A binder to this site on the sulfurtransferase of a Legionellales bacterium faced a problem of mixed chemistry. Acidic and basic side chains lay among exposed hydrophobic ones, spread over helices, a strand and loops. Covering such a surface strips water from polar groups, which is costly unless the binder supplies new partners for them. All structures and outcomes described here were predicted by a structural model and, however plausible, remain unverified by measurement.

The target sequence was: MIKEISSSEAYGILQESVDAVLIDVRTKMEYEYVGHPKDSIHIALKEPPEWKTFSSFVHDVSSLLKEKFPDVGDLPSIKIFLICRSGKRSSEAALLLEADGYKYLFNVYDGFEGDKNINGHRNLINGWRFSNLPWEQN

The starting binder, a nanobody of 113 residues, was: EVQLVESGGGVVQPGGSLRLSCVASRINLEYYNMAWYRQTPGNQRDWLATIWNDGDTLYADSVKGRFTVSRDNAKNTVYLQMNSLRPEDTALYYCRDLTNNYWGQGTLVTVSS

Modelled complex:
């Protein structure tokens, strides 16, 4: 089951949880240059120019979880928070993980940059950065 | 005050079809991402489908191929076309504005012989 959760709610749960991870599924360029949530792990779902879901995505998440949580015998019990720019790619990522048996999936529906306002500008309605949550950029 | 009003629920036999509508007031849905959920008694609301402001859609596996979400921005309305209905589709159906986090009141769908 996939829960739709705001960036602020996700941050609160991540601060309280020991077996939880925030995965940023945006492109490397977005992660590095636009910025990203502090302590997030980058595993891109798609990259230009193909914009095609990597066949390795689920495997890469599983490998990350084994490395980060070596003492957890049941990987599907880990809380996985997925974030992208504004919720679309992270919804796709959550569906792929659910199909592979992961049980505690959270889609950060407002994303890192959030939705566009009427003038086409992000970071003015919702999102991780709009909510003043910890973030970094290179 | 922003309101989302669902309609189109009712009683239908297995294999039947219904079309749900979600009409918004005081906001222009054209700019916002919308989703459909359903809830059975004693359970959390389950996500079914999302339609983004650019028209892209995504569906939960349980409804993919049977349900279609669409939008008519001129009527400020989002639709859920439900085909091949099953008894397990019996629920209260909600629309949600994901961008601004508003919910409708729900419309009841009952699928029974």
């Amino acid at each position: 089951m996939i829960k739709e959760i705001s960036s602020s709610e996700a941050y609160g749960i991540l601060q309280e949880s020991v077996d939880a991870v925030l995965i940023d599924v945006r492109t490397k360029m977005e992660y590095e240059y636009v910025g990203h949530p502090k302590d997030s792990i980058h595993i891109a779902l798609k990259e230009p120019p193909e914009w095609k879901t990597f066949s390795s995505f689920v495997h890469d998440v599983s490998s990350l979880l084994k490395e980060k949580f070596p003492d957890v015998g049941d990987l599907p019990s880990i809380k996985i928070f997925l974030i992208c720019r504004s919720g679309k790619r992270s919804s796709e990522a959550a569906l792929l993980l659910e199909a592979d048996g992961y049980k505690y999936l959270f889609n950060v529906y407002d994303g890192f940059e959030g939705d566009k306002n009427i003038n086409g500008h992000r970071n003015l309605i919702n999102g991780w950065r709009f909510s003043n949550l910890p973030w970094e950029q290179n | 005050e922003v309101q989302l009003v669902e309609s189109g629920g009712g009683v239908v036999q297995p294999g039947g079809s219904l079309r749900l509508s979600c009409v918004a007031s005081r906001i222009n849905l054209e700019y916002y991402n919308m989703a459909w959920y359903r809830q059975t008694p004693g359970n959390q609301r389950d996500w079914l489908a999302t339609i983004w402001n650019d028209g892209d859609t995504l569906y939960a596996d349980s409804v993919k191929g049977r349900f279609t979400v669409s939008r008519d921005n001129a009527k400020n309305t989002v639709y859920l076309q439900m085909n091949s209905l099953r008894p397990e589709d019996t629920a209260l159906y909600y629309c949600r504005d994901l961008t601004n986090n508003y919910w409708g009141q729900g419309t009841l769908v009952t699928v029974s012989s």

Residues are numbered sequentially along each chain, not by an antibody scheme. Each step made one replacement in the parent sequence, meaning the best design up to that point.

The first step changed Leu98 to Val in the binder's CDR3 loop, and the variant was predicted to fall far short of the parent sequence. Leu98 had rested against the target's Tyr109, whereas with valine the model found no reliable way to dock the binder. Valine is shorter and branches closer to the backbone, so it may have failed to reach the ring or disturbed the loop.

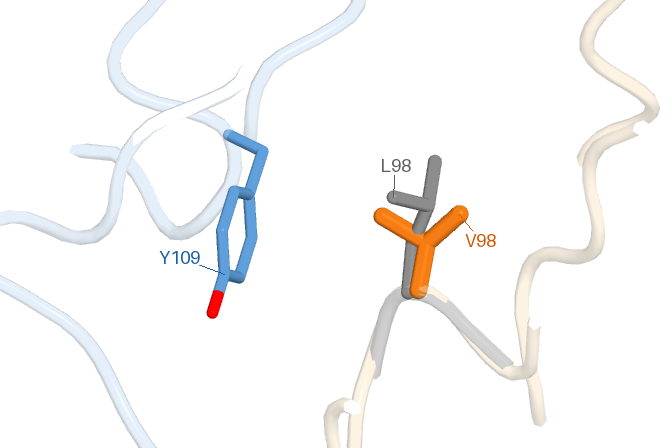
Leu98 to Val near target Tyr109, overlaid on the parent's pose, with the old side chain gray, the new one orange and the target's residues blue. Only one of the repeated predictions is pictured each time, with dashes for its possible hydrogen bonds; the text counts only contacts that most of the models share.

Changing Leu98 to Gln brought a large predicted gain in complex formation. Glutamine traded the packing on the target's Tyr109 for a hydrogen bond to its Glu4. The binder's Arg96 now lay against Tyr109 and hydrogen-bonded to it, and its Thr99 met the target's Ile125, although its Trp47 left the target's Leu95. An amide long enough to reach the carboxylate probably suited this spot better than either hydrocarbon. This variant became the parent sequence.

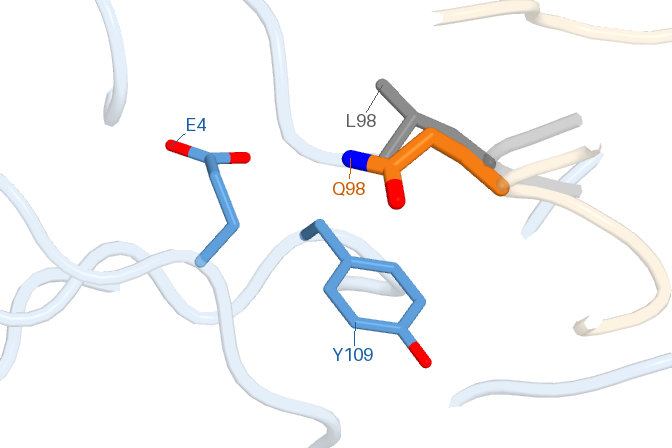
Leu98 to Gln, with target Glu4 and Tyr109.

Given Asn101 to Tyr, also in CDR3, the model expected diminished binding. Asparagine had only grazed the target's Tyr109. Tyrosine packed against Tyr109, Asp110 and Asn126 and hydrogen-bonded to Asp110 and the backbone of Gly127, all on the target. Other contacts shifted both ways, and among the losses were the bond from binder Gln98 to Glu4 and the packing of binder Arg96 on Tyr109. The large ring may have displaced interactions worth more than those it added.

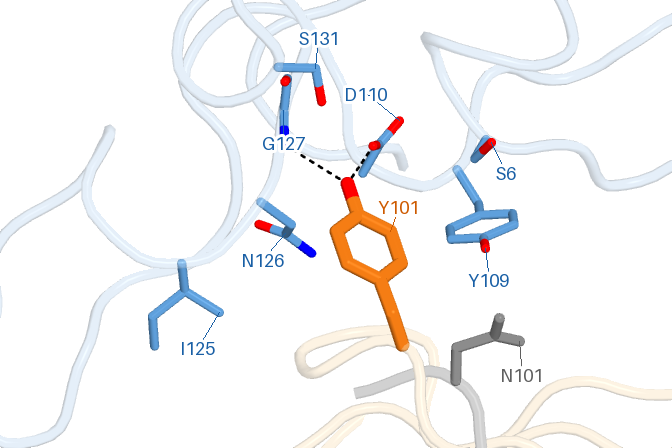
Asn101 to Tyr, with target residues including Tyr109, Asp110, Asn126 and Gly127.

The Thr99 to Lys variant, set against the parent sequence, was a far weaker binder in the model. This CDR3 threonine had hydrogen-bonded to the target's Asp115, touched both Asp115 and Ile125, and bonded through its own backbone to Asn126. Lysine left no dependable complex. A positive charge near an aspartate can look attractive, but the long chain probably could not fit where a compact hydroxyl had served.

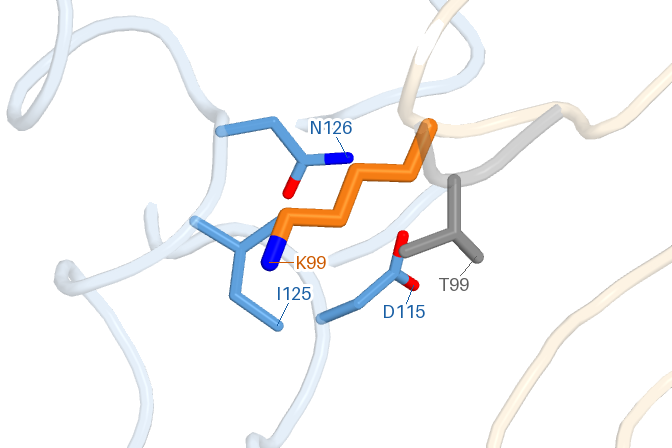
Thr99 to Lys, overlaid on the parent's pose, with target Asp115, Ile125 and Asn126.

The Asp54 to Gln variant, altered in CDR2, was predicted to be much weaker than the parent sequence. Asp54 had formed a salt bridge with the target's Lys88, and without it the binder's placement became uncertain. Glutamine can accept a hydrogen bond but carries no charge, which suggested that polarity alone was insufficient here.

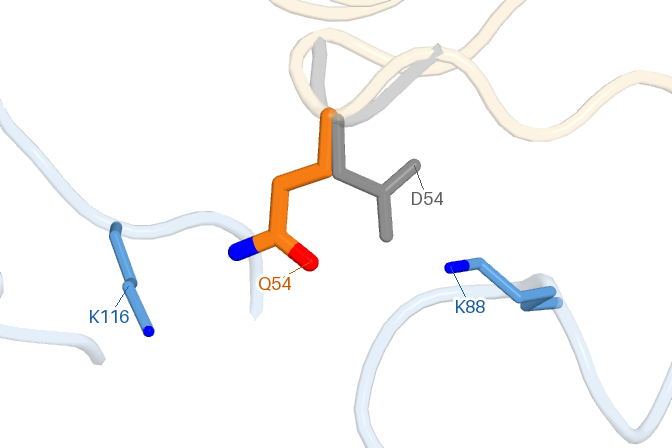
Asp54 to Gln, overlaid on the parent's pose, with target Lys88 and Lys116.

Carrying Leu58 to His in CDR2, the binder outperformed the parent sequence in predicted binding. Leucine had lain against Ser91, Glu92 and Leu95 on a target helix. Histidine kept those contacts and added a hydrogen bond to Ser91. Elsewhere, binder Gln98 settled against Tyr109, and binder Asp61 no longer sat close to the like-charged Glu98 of the target. A sizeable polar side chain plausibly matched this partly polar helix face better. His58 joined Gln98 in the parent sequence.

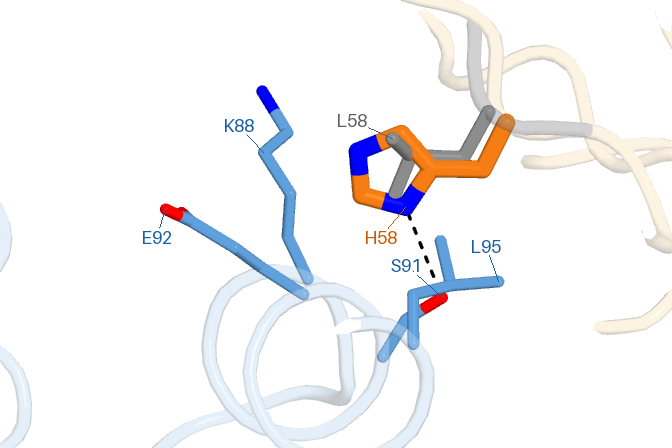
Leu58 to His, with target Lys88, Ser91, Glu92 and Leu95.

The computed consequence of Thr50 to Leu, in CDR2, was a large loss of binding. Both residues merely brushed the target's Glu4, so direct contact did not explain it. However, the binder lost its hydrogen bonds from Gln44 to Lys3 and from Gln98 to Glu4, along with the packing of His58 on Glu92, and its Asp61 again approached Glu98. The bulkier leucine may have shifted how the binder sat.

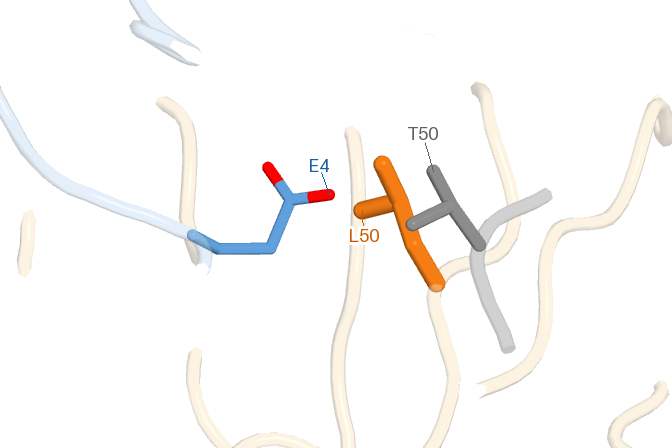
Thr50 to Leu, with target Glu4.

With His58 changed to Ser, the model expected poorer binding. Serine preserved the hydrogen bond to the target's Ser91 but gave up the packing on Ser91, Glu92 and Leu95, and binder Asp61 drew near target Glu98. The hydrogen bond alone was apparently not enough from a side chain too small to cover the helix.

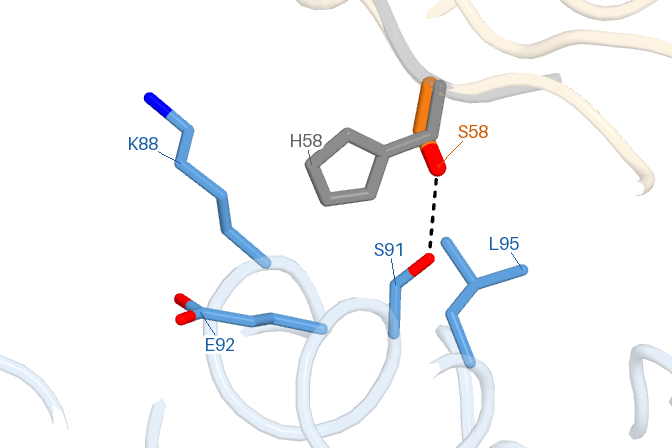
His58 to Ser, with target Lys88, Ser91, Glu92 and Leu95.

Compared with the parent sequence, the Asp56 to Gln variant was predicted to bind far more weakly. This CDR2 aspartate had both leaned on the target's Lys88 and formed a salt bridge with it. Glutamine gave no trustworthy bound arrangement even though the binder retained Asp54, implying that one carboxylate could not cover for the other.

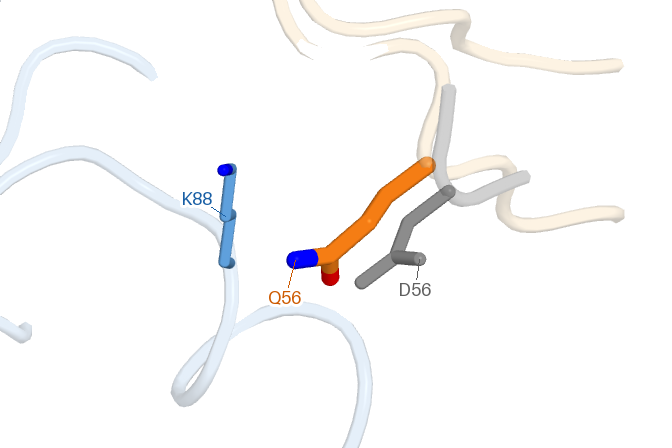
Asp56 to Gln, with target Lys88.

Asp54 to Gln, tried again with His58 now present, gave a much weaker predicted binder than the parent sequence. The salt bridge to the target's Lys88 vanished, and glutamine found no lasting contact in its place. The earlier gain at position 58 had apparently not made this charge dispensable.

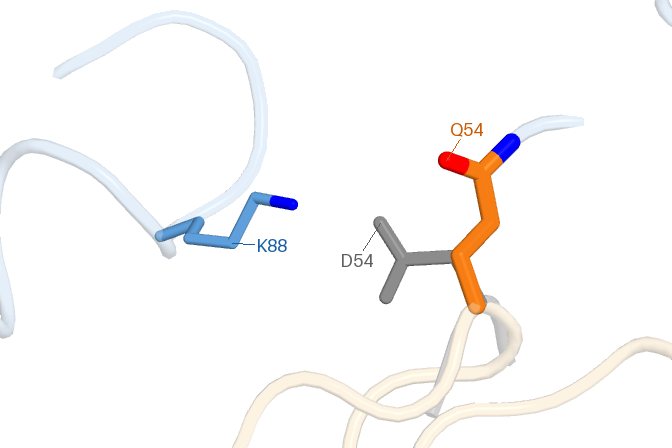
Asp54 to Gln, with target Lys88.

The binder carrying Tyr31 to Lys in CDR1 greatly underperformed the parent sequence in the model. The tyrosine had covered the target's Ile118, and the lysine variant could not be placed with confidence. A flexible, charged chain was probably a poor substitute for a broad ring against a hydrophobic residue.

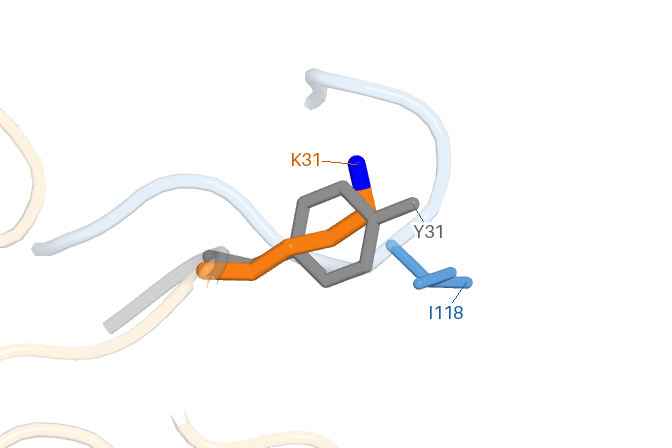
Tyr31 to Lys, with target Ile118.

For Trp52 to Glu in CDR2, the predicted effect on complex formation was a large loss. Tryptophan had lain across the target's Lys88 and Ser91, while glutamate yielded no convincing complex. Lysine has a hydrocarbon stem as well as a charged tip. With the binder's Asp54 and Asp56 already serving the tip, another acid likely added crowded negative charge while removing a packing surface.

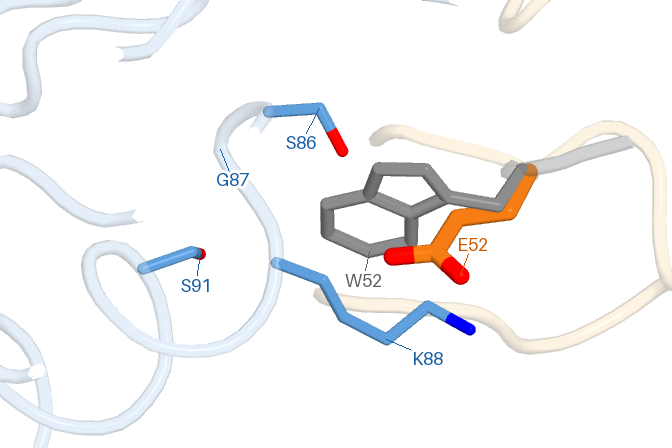
Trp52 to Glu, overlaid on the parent's pose, with target Ser86, Gly87, Lys88 and Ser91.

Given Tyr32 to Asn in CDR1, binding was expected to be about the same. Tyr32 had only skimmed the target's Lys116, and asparagine made no persistent contact, while binder Trp47 picked up the target's Ile2. Unlike its neighbour Tyr31, this ring seemed to contribute little. The replacement was not carried forward.

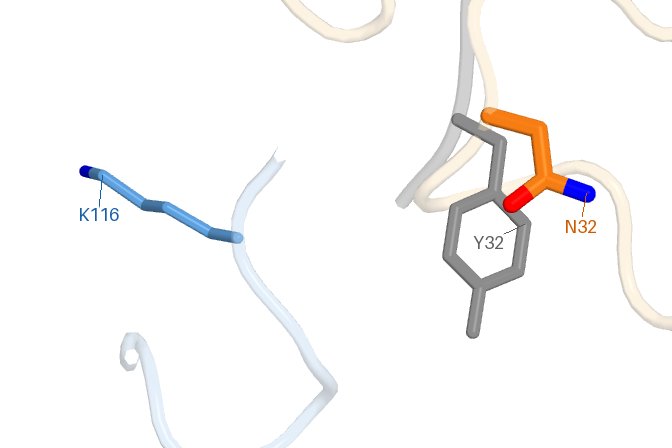
Tyr32 to Asn, with target Lys116.

The Arg96 to Ser variant, set against the parent sequence, was computed to be a far weaker binder. This CDR3 arginine had supplied both packing and a hydrogen bond to the target's Tyr109. Serine was presumably too short for either, and the model no longer settled on a bound position.

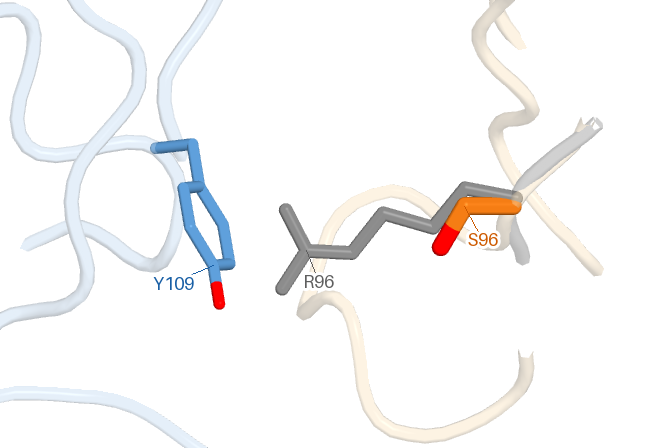
Arg96 to Ser, overlaid on the parent's pose, with target Tyr109.

The His58 to Gln variant was little different from the parent sequence in predicted binding. Glutamine kept only the packing on the target's Leu95, and binder Asp61 again lay near target Glu98. Neither the bond to Ser91 nor the separation of those acids therefore seemed essential, and the contacts did not fully explain the tie. Histidine and glutamine do share a combination of reach and polarity that leucine and serine lack, which may be what mattered. His58 stayed.

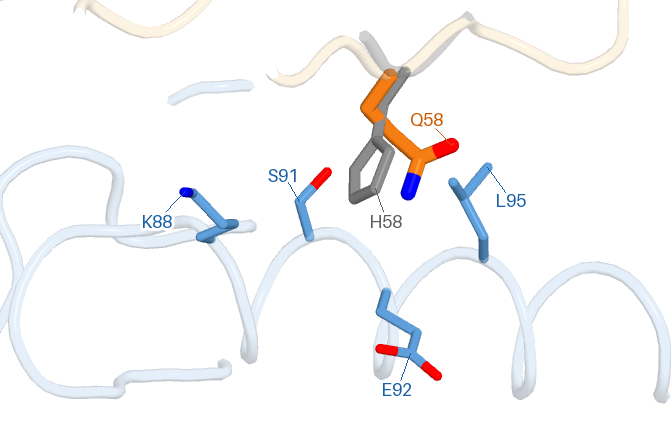
His58 to Gln, with target Lys88, Ser91, Glu92 and Leu95.

With Asn33 changed to Ser in CDR1, the binder fell far behind the parent sequence in modelled binding. Asparagine had hydrogen-bonded to the target's Asp115, whereas serine held no stable contact. Serine can also donate a hydrogen bond, so its shorter reach was the likely cause.

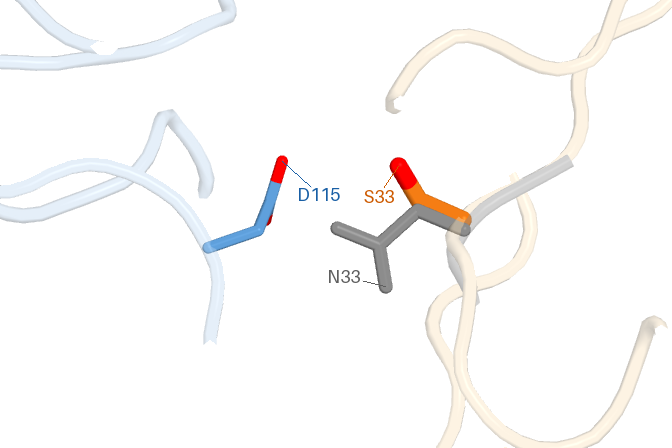
Asn33 to Ser, with target Asp115.

Changing Arg96 to Phe brought a predicted loss in complex formation. Phenylalanine still packed against the target's Tyr109 but could not hydrogen-bond to it, and the bond from binder Gln98 to target Glu4 also disappeared. The setback was smaller than with serine, suggesting that bulk did part of arginine's job and its polar end did the rest.

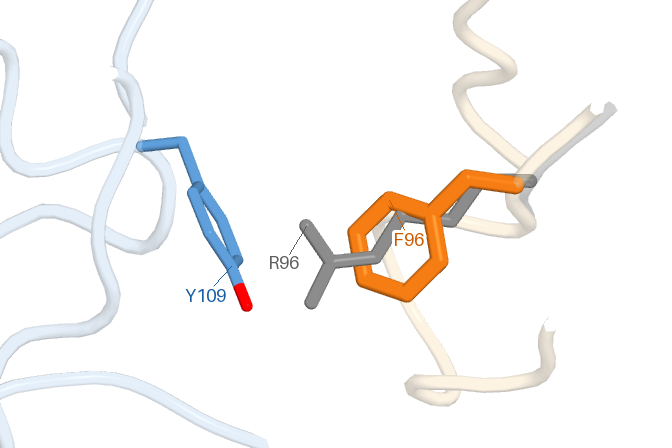
Arg96 to Phe, with target Tyr109.

The best design overall carried Leu98 to Gln and Leu58 to His. It had a confidently modelled interface and was predicted to bind far better than the starting nanobody.

Its sequence was: EVQLVESGGGVVQPGGSLRLSCVASRINLEYYNMAWYRQTPGNQRDWLATIWNDGDTHYADSVKGRFTVSRDNAKNTVYLQMNSLRPEDTALYYCRDQTNNYWGQGTLVTVSS

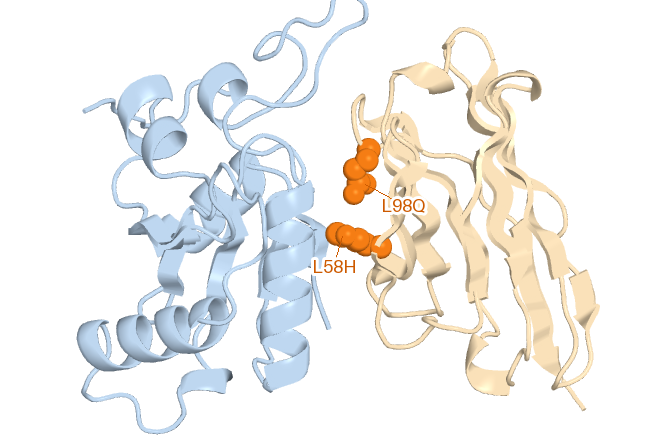
The final complex, with the target pale blue, the binder pale orange and the side chains that differ from the start as orange spheres.

Taken together, the predictions favored a binder that met this target's polar groups with partners of suitable length and charge. In CDR3, that meant an amide at 98 reaching the target's Glu4, an arginine at 96 against its Tyr109, and a compact threonine at 99 sharing its Asp115 with Asn33 of CDR1. Around the target's Lys88, they favored acids at both 54 and 56 and a broad aromatic ring at 52. They also favored a ring at 31 over the target's Ile118, and a polar residue at 58, histidine or glutamine, long enough to reach its Leu95. The framework residues Tyr37, Gln44, Asp46 and Trp47 contacted the start of the target chain but were never varied, while position 32 tolerated the one replacement tried.

The predictions argued against shortening the side chains at 33, 58, 96 or 98, neutralizing Asp54 or Asp56, or trading the rings at 31 and 52 for charges. They also disfavored the larger residues tried at 50, 99 and 101, even where the added bulk made new contacts of its own.